# Mutations in a nanobody modelled against a TetR family regulator

The target is a TetR family transcriptional regulator from Pseudomonadota.

Target sequence: MARPREFDEDAALDAAMAQFWSHGYEATSVRDLATAMGVTSASLYNAFGDKRALYERVFERYVDRGFRDRVRRFEHHMPPRDAIAAFFDEIIQLAMSDPHRKGCLIVNSAMELAPHDKQFHRVLSRVLKDIEGFFERCVAAGQRDGSIPANLHTADMAKALLASLMGLRVLARVAPQRALLEGAVRPVLAMIGVSTNPKKQRTRRSA

Starting nanobody (VHH), numbered sequentially along the chain: QVQLQESGGGLVQAGGSLRLSCAASGNILINSFKGWYRQAPGKEREFVAAILSSGRRFYADSVKGRFTISRDNAKNTVYLQMNSLKPEDTAVYYCASDSIRYWGQGTQVTVSS

A model of the two together, with the target as the first chain:
């Protein structure tokens, strides 16, 4: 009997991701997905299961290529306090370069699906814990090397950084203005010892 | 296609100065994260300095006060001014761009005692 053929699964998942990221889960039909992916609806079902299963595959791919890739690039490649600052800087840069203001699939999925989908709530909770874990590791390491104040409650600071990240991603969808986005994270970066005065740092630019 | 080209390395006596340059070409975001890293023989690549899109600058503790990172967006070039060089600064210096997605080929800096 015929089995699902290997088609370019990476390209198909990227096409599906573009649909879900732009339009949301409910507004995206299986027919629209199949068309964007370059497959029949039957091939989509055979390869990925239903729309919900495909969405979960897309969501995991988004997390891998976004958050996990970003952690790999910054964690252990910069001092831990500076890694946190670089993480937020990349998020702001991405927001400023997105003309469609798609936001963050994690945040968008939380708002659309998490209240009504118990399995997805569990997936989202795990991803949020992973993000919090990254911040907590960085805060703890910065406290050990003396760059982050030792008197901060490590776990609470990680939660504040997570909340700031989620809020930043929501703001970027509505009002992607650099002054707003930088201002939103500046206080939380100041708490961990990052300089808060962009003009002071910009005036040190010399060739 | 993205390329980073380091230049300005060489041999210098302890206490001397060098200025490294990293010219970017291709589809590199001009006002993106730029960084300098170094790798001594038998050691892992280590962080030296970074300049963020916000303009914030960060330095490894071992180079603070001696090294200065800067950028010229018109030339899509990032610089590392290295003063008061020490033998332990001897390494291949690498440029990184776009949040450490792209790496240059490296330039050798050798500091003789």
């Amino acid at each position: 009997m015929a089995r699902p053929r290997e088609f370019d699964e990476d390209a198909a998942l990227d096409a599906a991701m573009a649909q879900f990221w732009s339009h949301g889960y409910e507004a995206t039909s299986v027919r629209d997905l199949a068309t964007a992916m370059g497959v029949t609806s039957a091939s989509l079902y055979n390869a990925f299961g239903d729309k919900r299963a495909l969405y979960e595959r897309v969501f995991e791919r988004y997390v891998d290529r976004g958050f996990r890739d970003r952690v790999r690039r910054f964690e252990h490649h910069m001092p831990p306090r500076d890694a946190i600052a670089a993480f937020f800087d990349e998020i702001i840069q991405l927001a400023m370069s997105d003309p469609h203001r798609k936001g963050c699939l994690i945040v968008n999925s939380a708002m659309e699906l998490a209240p009504h989908d118990k399995q997805f709530h569990r997936v989202l909770s795990r991803v949020l814990k992973d993000i919090e874990g990254f911040f907590e590791r960085c805060v703890a390491a910065g406290q050990r090397d003396g760059s982050i104040p030792a008197n901060l409650h490590t776990a609470d600071m990680a939660k504040a950084l997570l909340a700031s990240l989620m809020g930043l991603r929501v703001l970027a969808r509505v009002a992607p203005q650099r002054a707003l986005l930088e201002g939103a994270v500046r206080p939380v970066l100041a708490m961990i010892g990052v300089s808060t005065n962009p003009k002071k740092q910009r005036t040190r630019r010399s060739a | 296609q993205v390329q980073l080209q380091e230049s300005g390395g060489g041999l210098v006596q302890a206490g001397g100065s060098l200025r490294l340059s990293c010219a970017a070409s291709g589809n590199i975001l001009i006002n993106s994260f730029k960084g300098w890293y170094r790798q001594a023989p038998g050691k892992e690549r280590e962080f030296v300095a970074a300049i963020l899109s916000s303009g914030r600058r960060f330095y490894a503790d071992s180079v603070k006060g001696r090294f200065t990172i800067s950028r010229d967006n018109a030339k899509n070039t990032v610089y590392l001014q290295m003063n008061s060089l020490k033998p332990e600064d001897t390494a291949v210096y690498y440029c990184a761009s776009d949040s450490i997605r792209y790496w240059g080929q490296g330039t050798q800096v050798t500091v003789s005692s």

All structures and outcomes here are computational predictions, and none is a laboratory measurement.

## N31D and S54D

The variant carrying N31D and S54D is predicted to lose much of the starting design's affinity. In the binder, Asn31 of CDR1 only grazes the target's Gln93, while the backbone of Ser54 in CDR2 hydrogen bonds to the target's Asp89. The variant has no reliable pose. An aspartate at position 54 would put negative charge beside Asp89, so repulsion is plausible, although either mutation could be responsible. The starting sequence remains the working design.

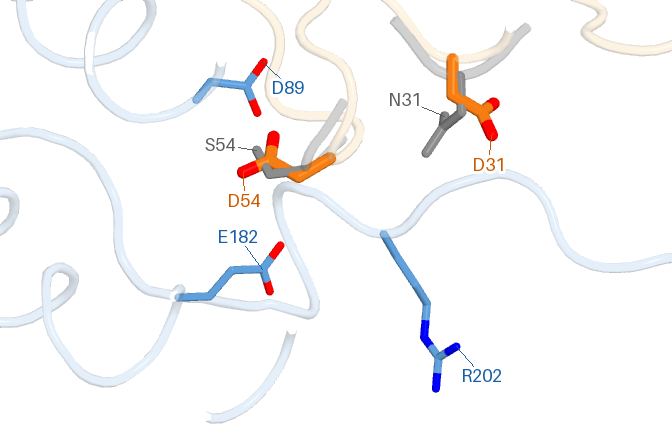
S54D and N31D near target Asp89, Glu182 and Arg202, with old side chains in gray, new ones in orange and target residues in blue. These views use one predicted model apiece and draw its polar contacts as dashes; a bond that most other predictions lack is treated as absent in the text.

## G55A and S99R

Together, G55A and S99R are predicted to be very harmful. Gly55 in CDR2 hardly reaches the target's Arg202, but Ser99 in CDR3 is closely engaged: its backbone hydrogen bonds to target Arg73, and it also rests on Phe74 and hydrogen bonds to Glu90. No dependable complex emerges for the variant. A long, positive side chain may fit poorly beside Arg73, though a cost from losing the flexible glycine cannot be excluded. Neither mutation is kept.

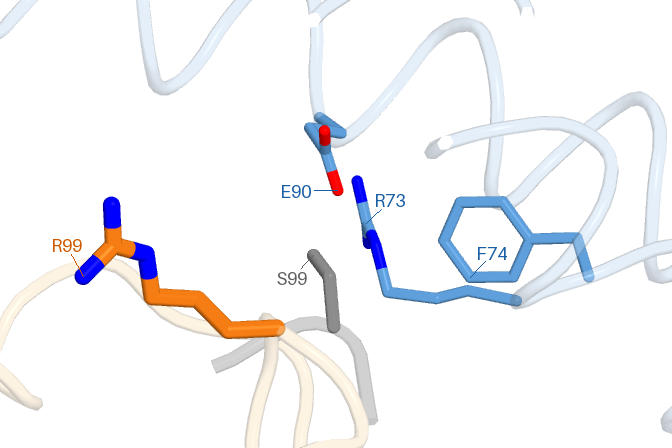
S99R with target Arg73, Phe74 and Glu90, the variant laid onto the earlier design's pose.

## S99G and R101N

Predicted affinity decreases sharply with S99G and R101N, both in CDR3. The binder's Arg101 lies against the target's Arg73 despite their shared charge and forms a salt bridge with Glu90. Asparagine is too short and lacks the charge to reproduce that bridge, while glycine removes the hydroxyl at position 99. The pair may therefore leave Glu90 without a partner. The variant cannot be placed with confidence and is discarded.

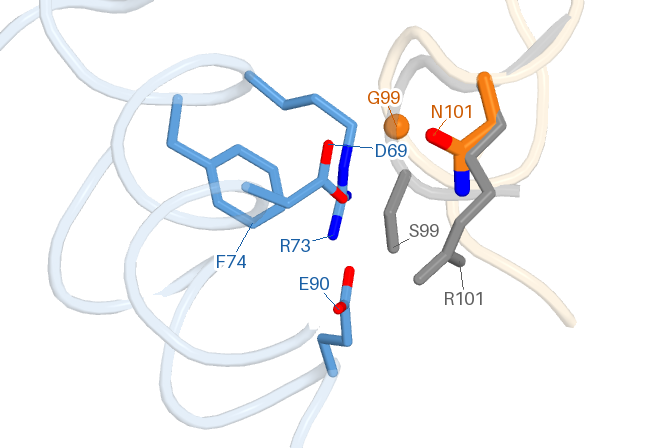
R101N and S99G with target Asp69, Arg73, Phe74 and Glu90, the variant laid onto the earlier design's pose.

## N31R, G55D and I100L

With N31R, G55D and I100L, predicted affinity increases. Where Asn31 made only a glancing contact, the binder's Arg31 forms a backbone hydrogen bond to target Gln93 and packs against Arg178, despite the like charges. Asp55 remains peripheral, just brushing target Pro198. In CDR3, Leu100 rests on target Arg73, whereas Ile100 rested on Phe74.

Elsewhere, the binder's Phe33 gains contact with target Ala86, its Phe58 leaves Val194, and its Lys64 moves away from the similarly charged Arg81. Closer engagement of CDR1 may explain the gain, but no mutation is tested alone. All three enter the working design.

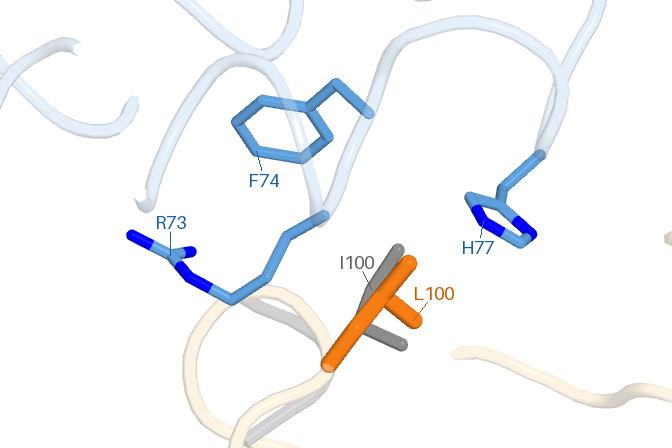
I100L beside target Arg73, Phe74 and His77.

## R56Q and L100A

Combining R56Q with L100A causes a large decrease in predicted affinity. In CDR2, Gln56 preserves the hydrogen bond from Arg56 to the backbone of target Ser195 and avoids the like charge of Arg186, but no longer packs on Val194. Ala100 scarcely reaches target Arg73, which leucine lay against.

The binder's Arg101 gains a salt bridge with target Asp69, while Phe33 loses Ala86 and Lys64 again approaches Arg81. Lost packing appears to outweigh the new salt bridge, and the working design is unchanged.

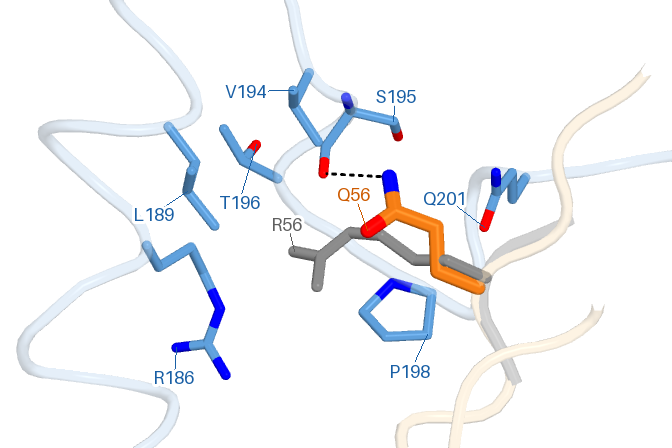
R56Q among target Arg186, Val194, Ser195 and neighbouring residues.

## L100S and R101K

The CDR3 pair L100S and R101K is predicted to be strongly harmful. Both original side chains pack on target Arg73, and Arg101 also pairs with Glu90. Serine offers little nonpolar surface, and lysine keeps the charge but lacks arginine's flat, multiply hydrogen-bonding end group. Either difference could matter, since the variant yields no trustworthy pose. Leu100 and Arg101 stay.

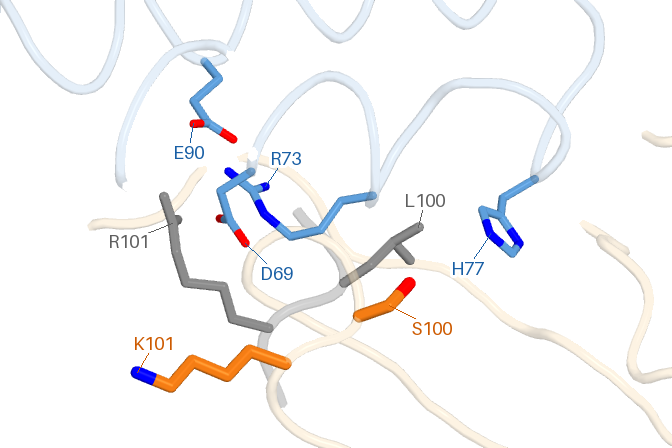
R101K and L100S with target Asp69, Arg73, His77 and Glu90, the variant laid onto the earlier design's pose.

## R31D and S53K

Predicted affinity decreases when R31D accompanies S53K. Asp31 has no steady partner, giving up arginine's contacts with target Gln93 and Arg178. In CDR2, Ser53 hydrogen bonds to target Asp89 and Gln93, whereas Lys53 merely packs on Gln93. Thus neither new charge finds the opposite charge seemingly on offer.

The pose shifts. Binder Ser54 trades its backbone hydrogen bond to Asp89 for a side-chain one and Leu100 reaches target His77, while Phe33 and Leu52 lose the target's Ala86 and Ala85, respectively. The variant is set aside.

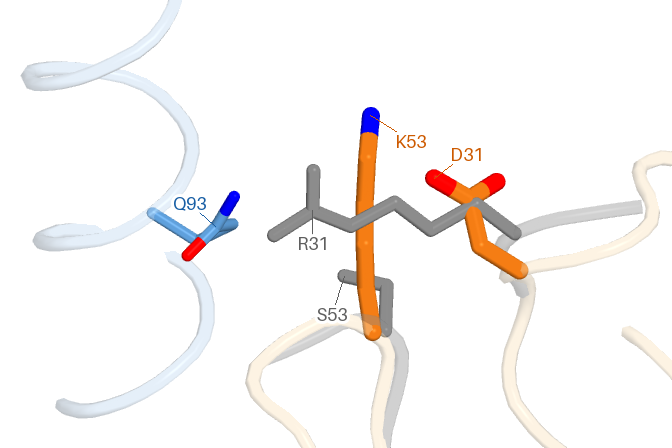
S53K and R31D with target Gln93, the old binder laid onto the new pose.

## R57Y and F58Q

A steep decrease in predicted affinity follows the CDR2 mutations R57Y and F58Q. In the working design, the backbone of Arg57 hydrogen bonds to target Gln201, and Phe58 covers Asp82 and Ala85. A backbone bond could in principle survive substitution, so placing polar glutamine on that helical surface is a plausible cause. The variant's pose is too uncertain to check this, and both mutations are dropped.

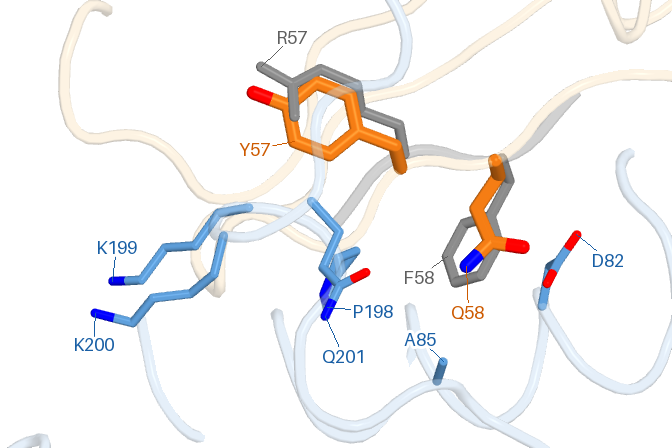
F58Q and R57Y near target Asp82, Ala85 and Pro198 to Gln201.

## L52A and D55F

L52A with D55F, also in CDR2, is predicted to be harmful. Leu52 spans the target's Ala85, Ala86 and Asp89, but alanine reaches only Asp89. Phe55 finds no lasting contact to replace the faint one between Asp55 and target Pro198.

The binder's Phe33 and Phe58 pick up target Phe74 and Met78, respectively, but Arg31 loses its hold on Gln93 and Arg178, and Arg56 its bond to Ser195. Leucine probably helps seat the loop by covering the two small alanines. The working design stands.

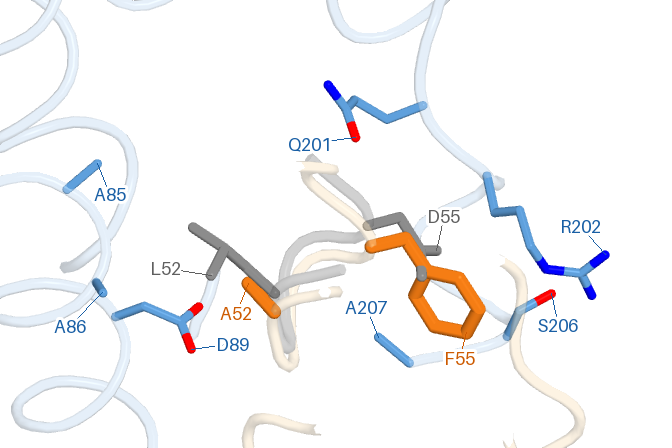
L52A and D55F with target Ala85, Ala86, Asp89, Gln201 and Arg202 among the residues drawn.

## R31W, S53Q and S99F

The variant with R31W, S53Q and S99F shows a decrease in predicted affinity. Trp31 only skims target Gln93 and Arg202, losing arginine's hydrogen bond and its packing on Arg178. Gln53 keeps the backbone bond to target Asp89, but its side chain now bonds to that residue's backbone and merely packs on Gln93.

Phe99 retains the backbone bond to target Arg73 and spreads over Phe74, Ala86, Asp89, Glu90 and Gln93, giving up serine's hydrogen bond to Glu90. Binder Phe33 loses Ala86, and Arg57 approaches the like-charged target Arg205. A large ring evidently can fit at position 99, but the added contact brings no net benefit in this combination, which is not retained.

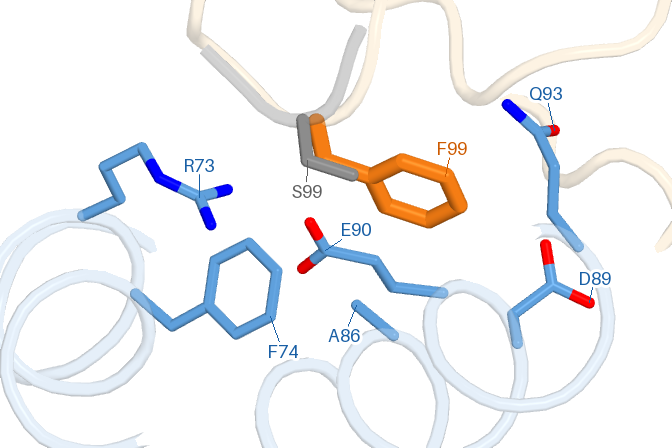
S99F among target Arg73, Phe74, Ala86, Asp89, Glu90 and Gln93.

## F33M and F58L

Predicted affinity increases greatly with F33M and F58L. In CDR1, Met33 keeps phenylalanine's contacts with target Met78 and Ala86 and adds Phe74. A flexible, nonpolar chain may follow this hydrophobic patch better than a rigid ring does.

In CDR2, Leu58 still rests on target Asp82 but lets go of Ala85, and binder Lys64 comes near Arg81 again. The contacts point more readily to methionine as the source of the gain, although leucine's share is unknown. Both mutations are carried forward.

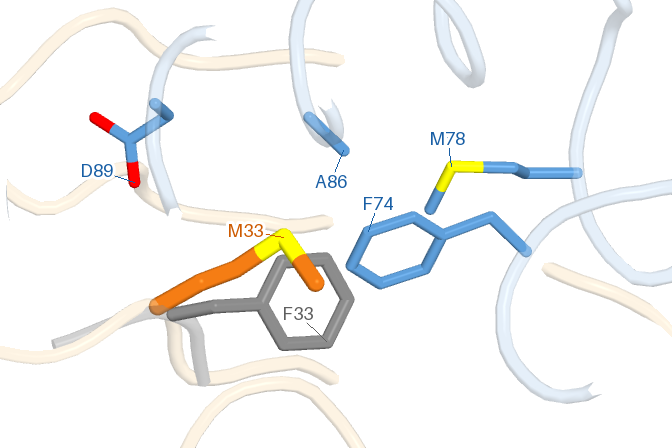
F33M with target Phe74, Met78, Ala86 and Asp89.

## L52V and S99T

L52V and S99T are together predicted to do considerable harm. In the current working design, Leu52 lies on target Ala85 and Asp89, while Ser99 bonds to Arg73 through its backbone and touches Phe74. Both replacements branch next to the backbone, which could disturb the loops, and valine also has less reach than leucine. With no credible pose for the variant, these explanations remain conjecture. Neither mutation is adopted.

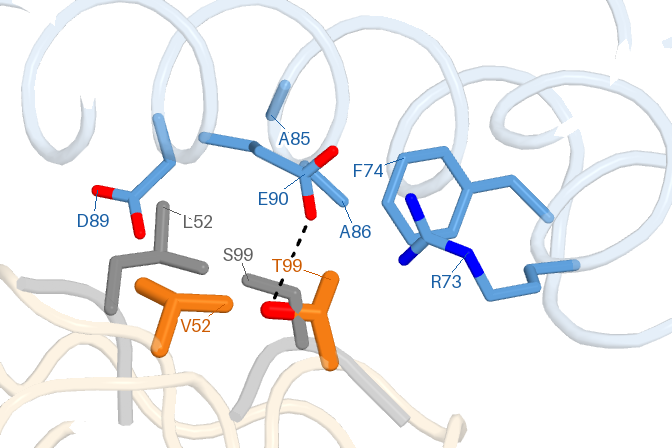
S99T and L52V with target Arg73, Phe74, Ala85, Ala86, Asp89 and Glu90.

## L58N and S99K

Introducing L58N and S99K decreases predicted affinity severely. Asparagine replaces the nonpolar side chain lying against target Asp82, and lysine brings positive charge to the position beside Arg73 and Phe74. The complex is not reliably modelled. This echoes the variants containing F58Q and S99R, suggesting that polarity at 58, positive charge at 99, or both are unwelcome. The working design is retained.

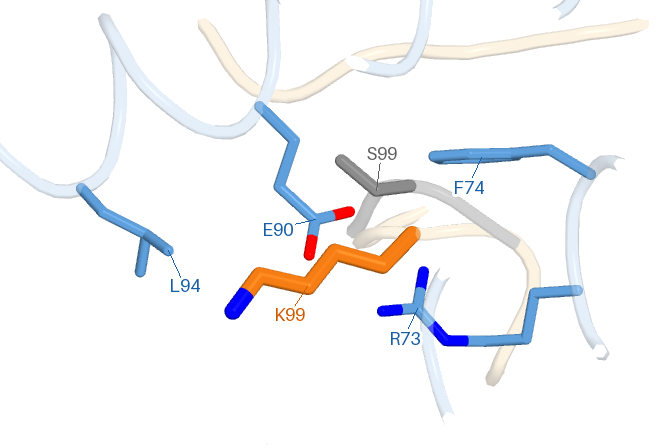
S99K near target Arg73, Phe74, Glu90 and Leu94.

## L29D and S99G

The pairing of L29D and S99G is predicted to be helpful. In CDR1, Leu29 makes only marginal contact with target Ser97, whereas Asp29 hydrogen bonds to Ser97 and Gln93 and also packs on the latter. A carboxylate seems well suited to this polar stretch of helix.

Gly99 loses contact with target Phe74 but preserves the backbone bond to Arg73. The serine side chain is thus dispensable here, which casts suspicion on R101N in the earlier variant containing S99G, although the background differs. Both mutations join the working design.

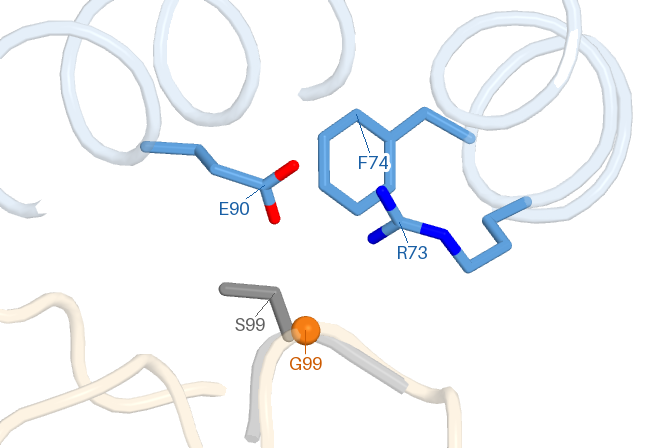
S99G beside target Arg73, Phe74 and Glu90.

## L52F and R101P

With L52F and R101P, the decrease in predicted affinity is large. Phenylalanine may be too bulky for the place leucine occupies over target Ala85, Ala86 and Asp89. Proline cannot form the salt bridge from binder Arg101 to target Glu90, and it constrains the CDR3 backbone. No convincing pose is available to separate these effects, and the variant is not kept.

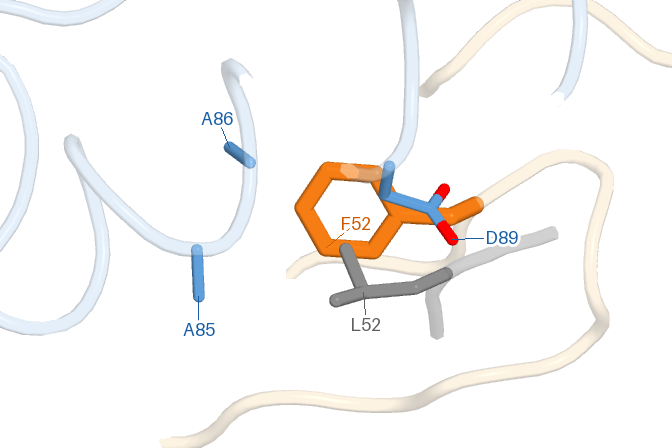
L52F with target Ala85, Ala86 and Asp89.

## The resulting design

The best design overall carries L29D, N31R, F33M, G55D, F58L, S99G and I100L. Its interface is confidently modelled, and its predicted affinity is far above that of the start.

Final sequence: QVQLQESGGGLVQAGGSLRLSCAASGNIDIRSMKGWYRQAPGKEREFVAAILSSDRRLYADSVKGRFTISRDNAKNTVYLQMNSLKPEDTAVYYCASDGLRYWGQGTQVTVSS

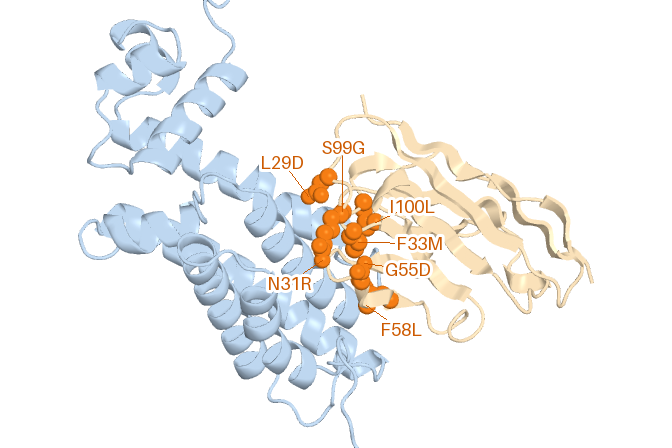
The whole final complex, with the target in pale blue, the binder in pale orange and side chains that differ from the start as orange spheres.

## What the predictions favor against this target

Because every variant combines mutations, the preferences at individual positions are inferences. At the centre, the predictions favor nonpolar side chains of moderate size: binder Met33 on target Phe74, Met78 and Ala86, Leu52 over Ala85 and Ala86, Leu58 against Asp82, and Leu100 near Phe74 and Arg73. The framework's Tyr37 and Phe47, never varied, engage the target loop from His77 to Pro79.

Around this core, the predictions favor specific polar contacts. Binder Ser53 and Ser54 hydrogen bond to target Asp89, Asp29 to Gln93 and Ser97, and Arg101 forms a salt bridge with Glu90. Arg31 packs on target Gln93 and Arg178, and Arg56 on Val194. Position 99 bonds to Arg73 through its backbone, for which glycine suffices, while position 55 makes little contact.

The predictions disfavor variants that replace Leu52 or Arg101, shrink Leu100, make position 58 polar, or put positive charge at 99 or aspartate at 54. Matching charges alone is a poor guide: the favored design places arginines beside target Arg73 and Arg178, where their packing may offset the repulsion.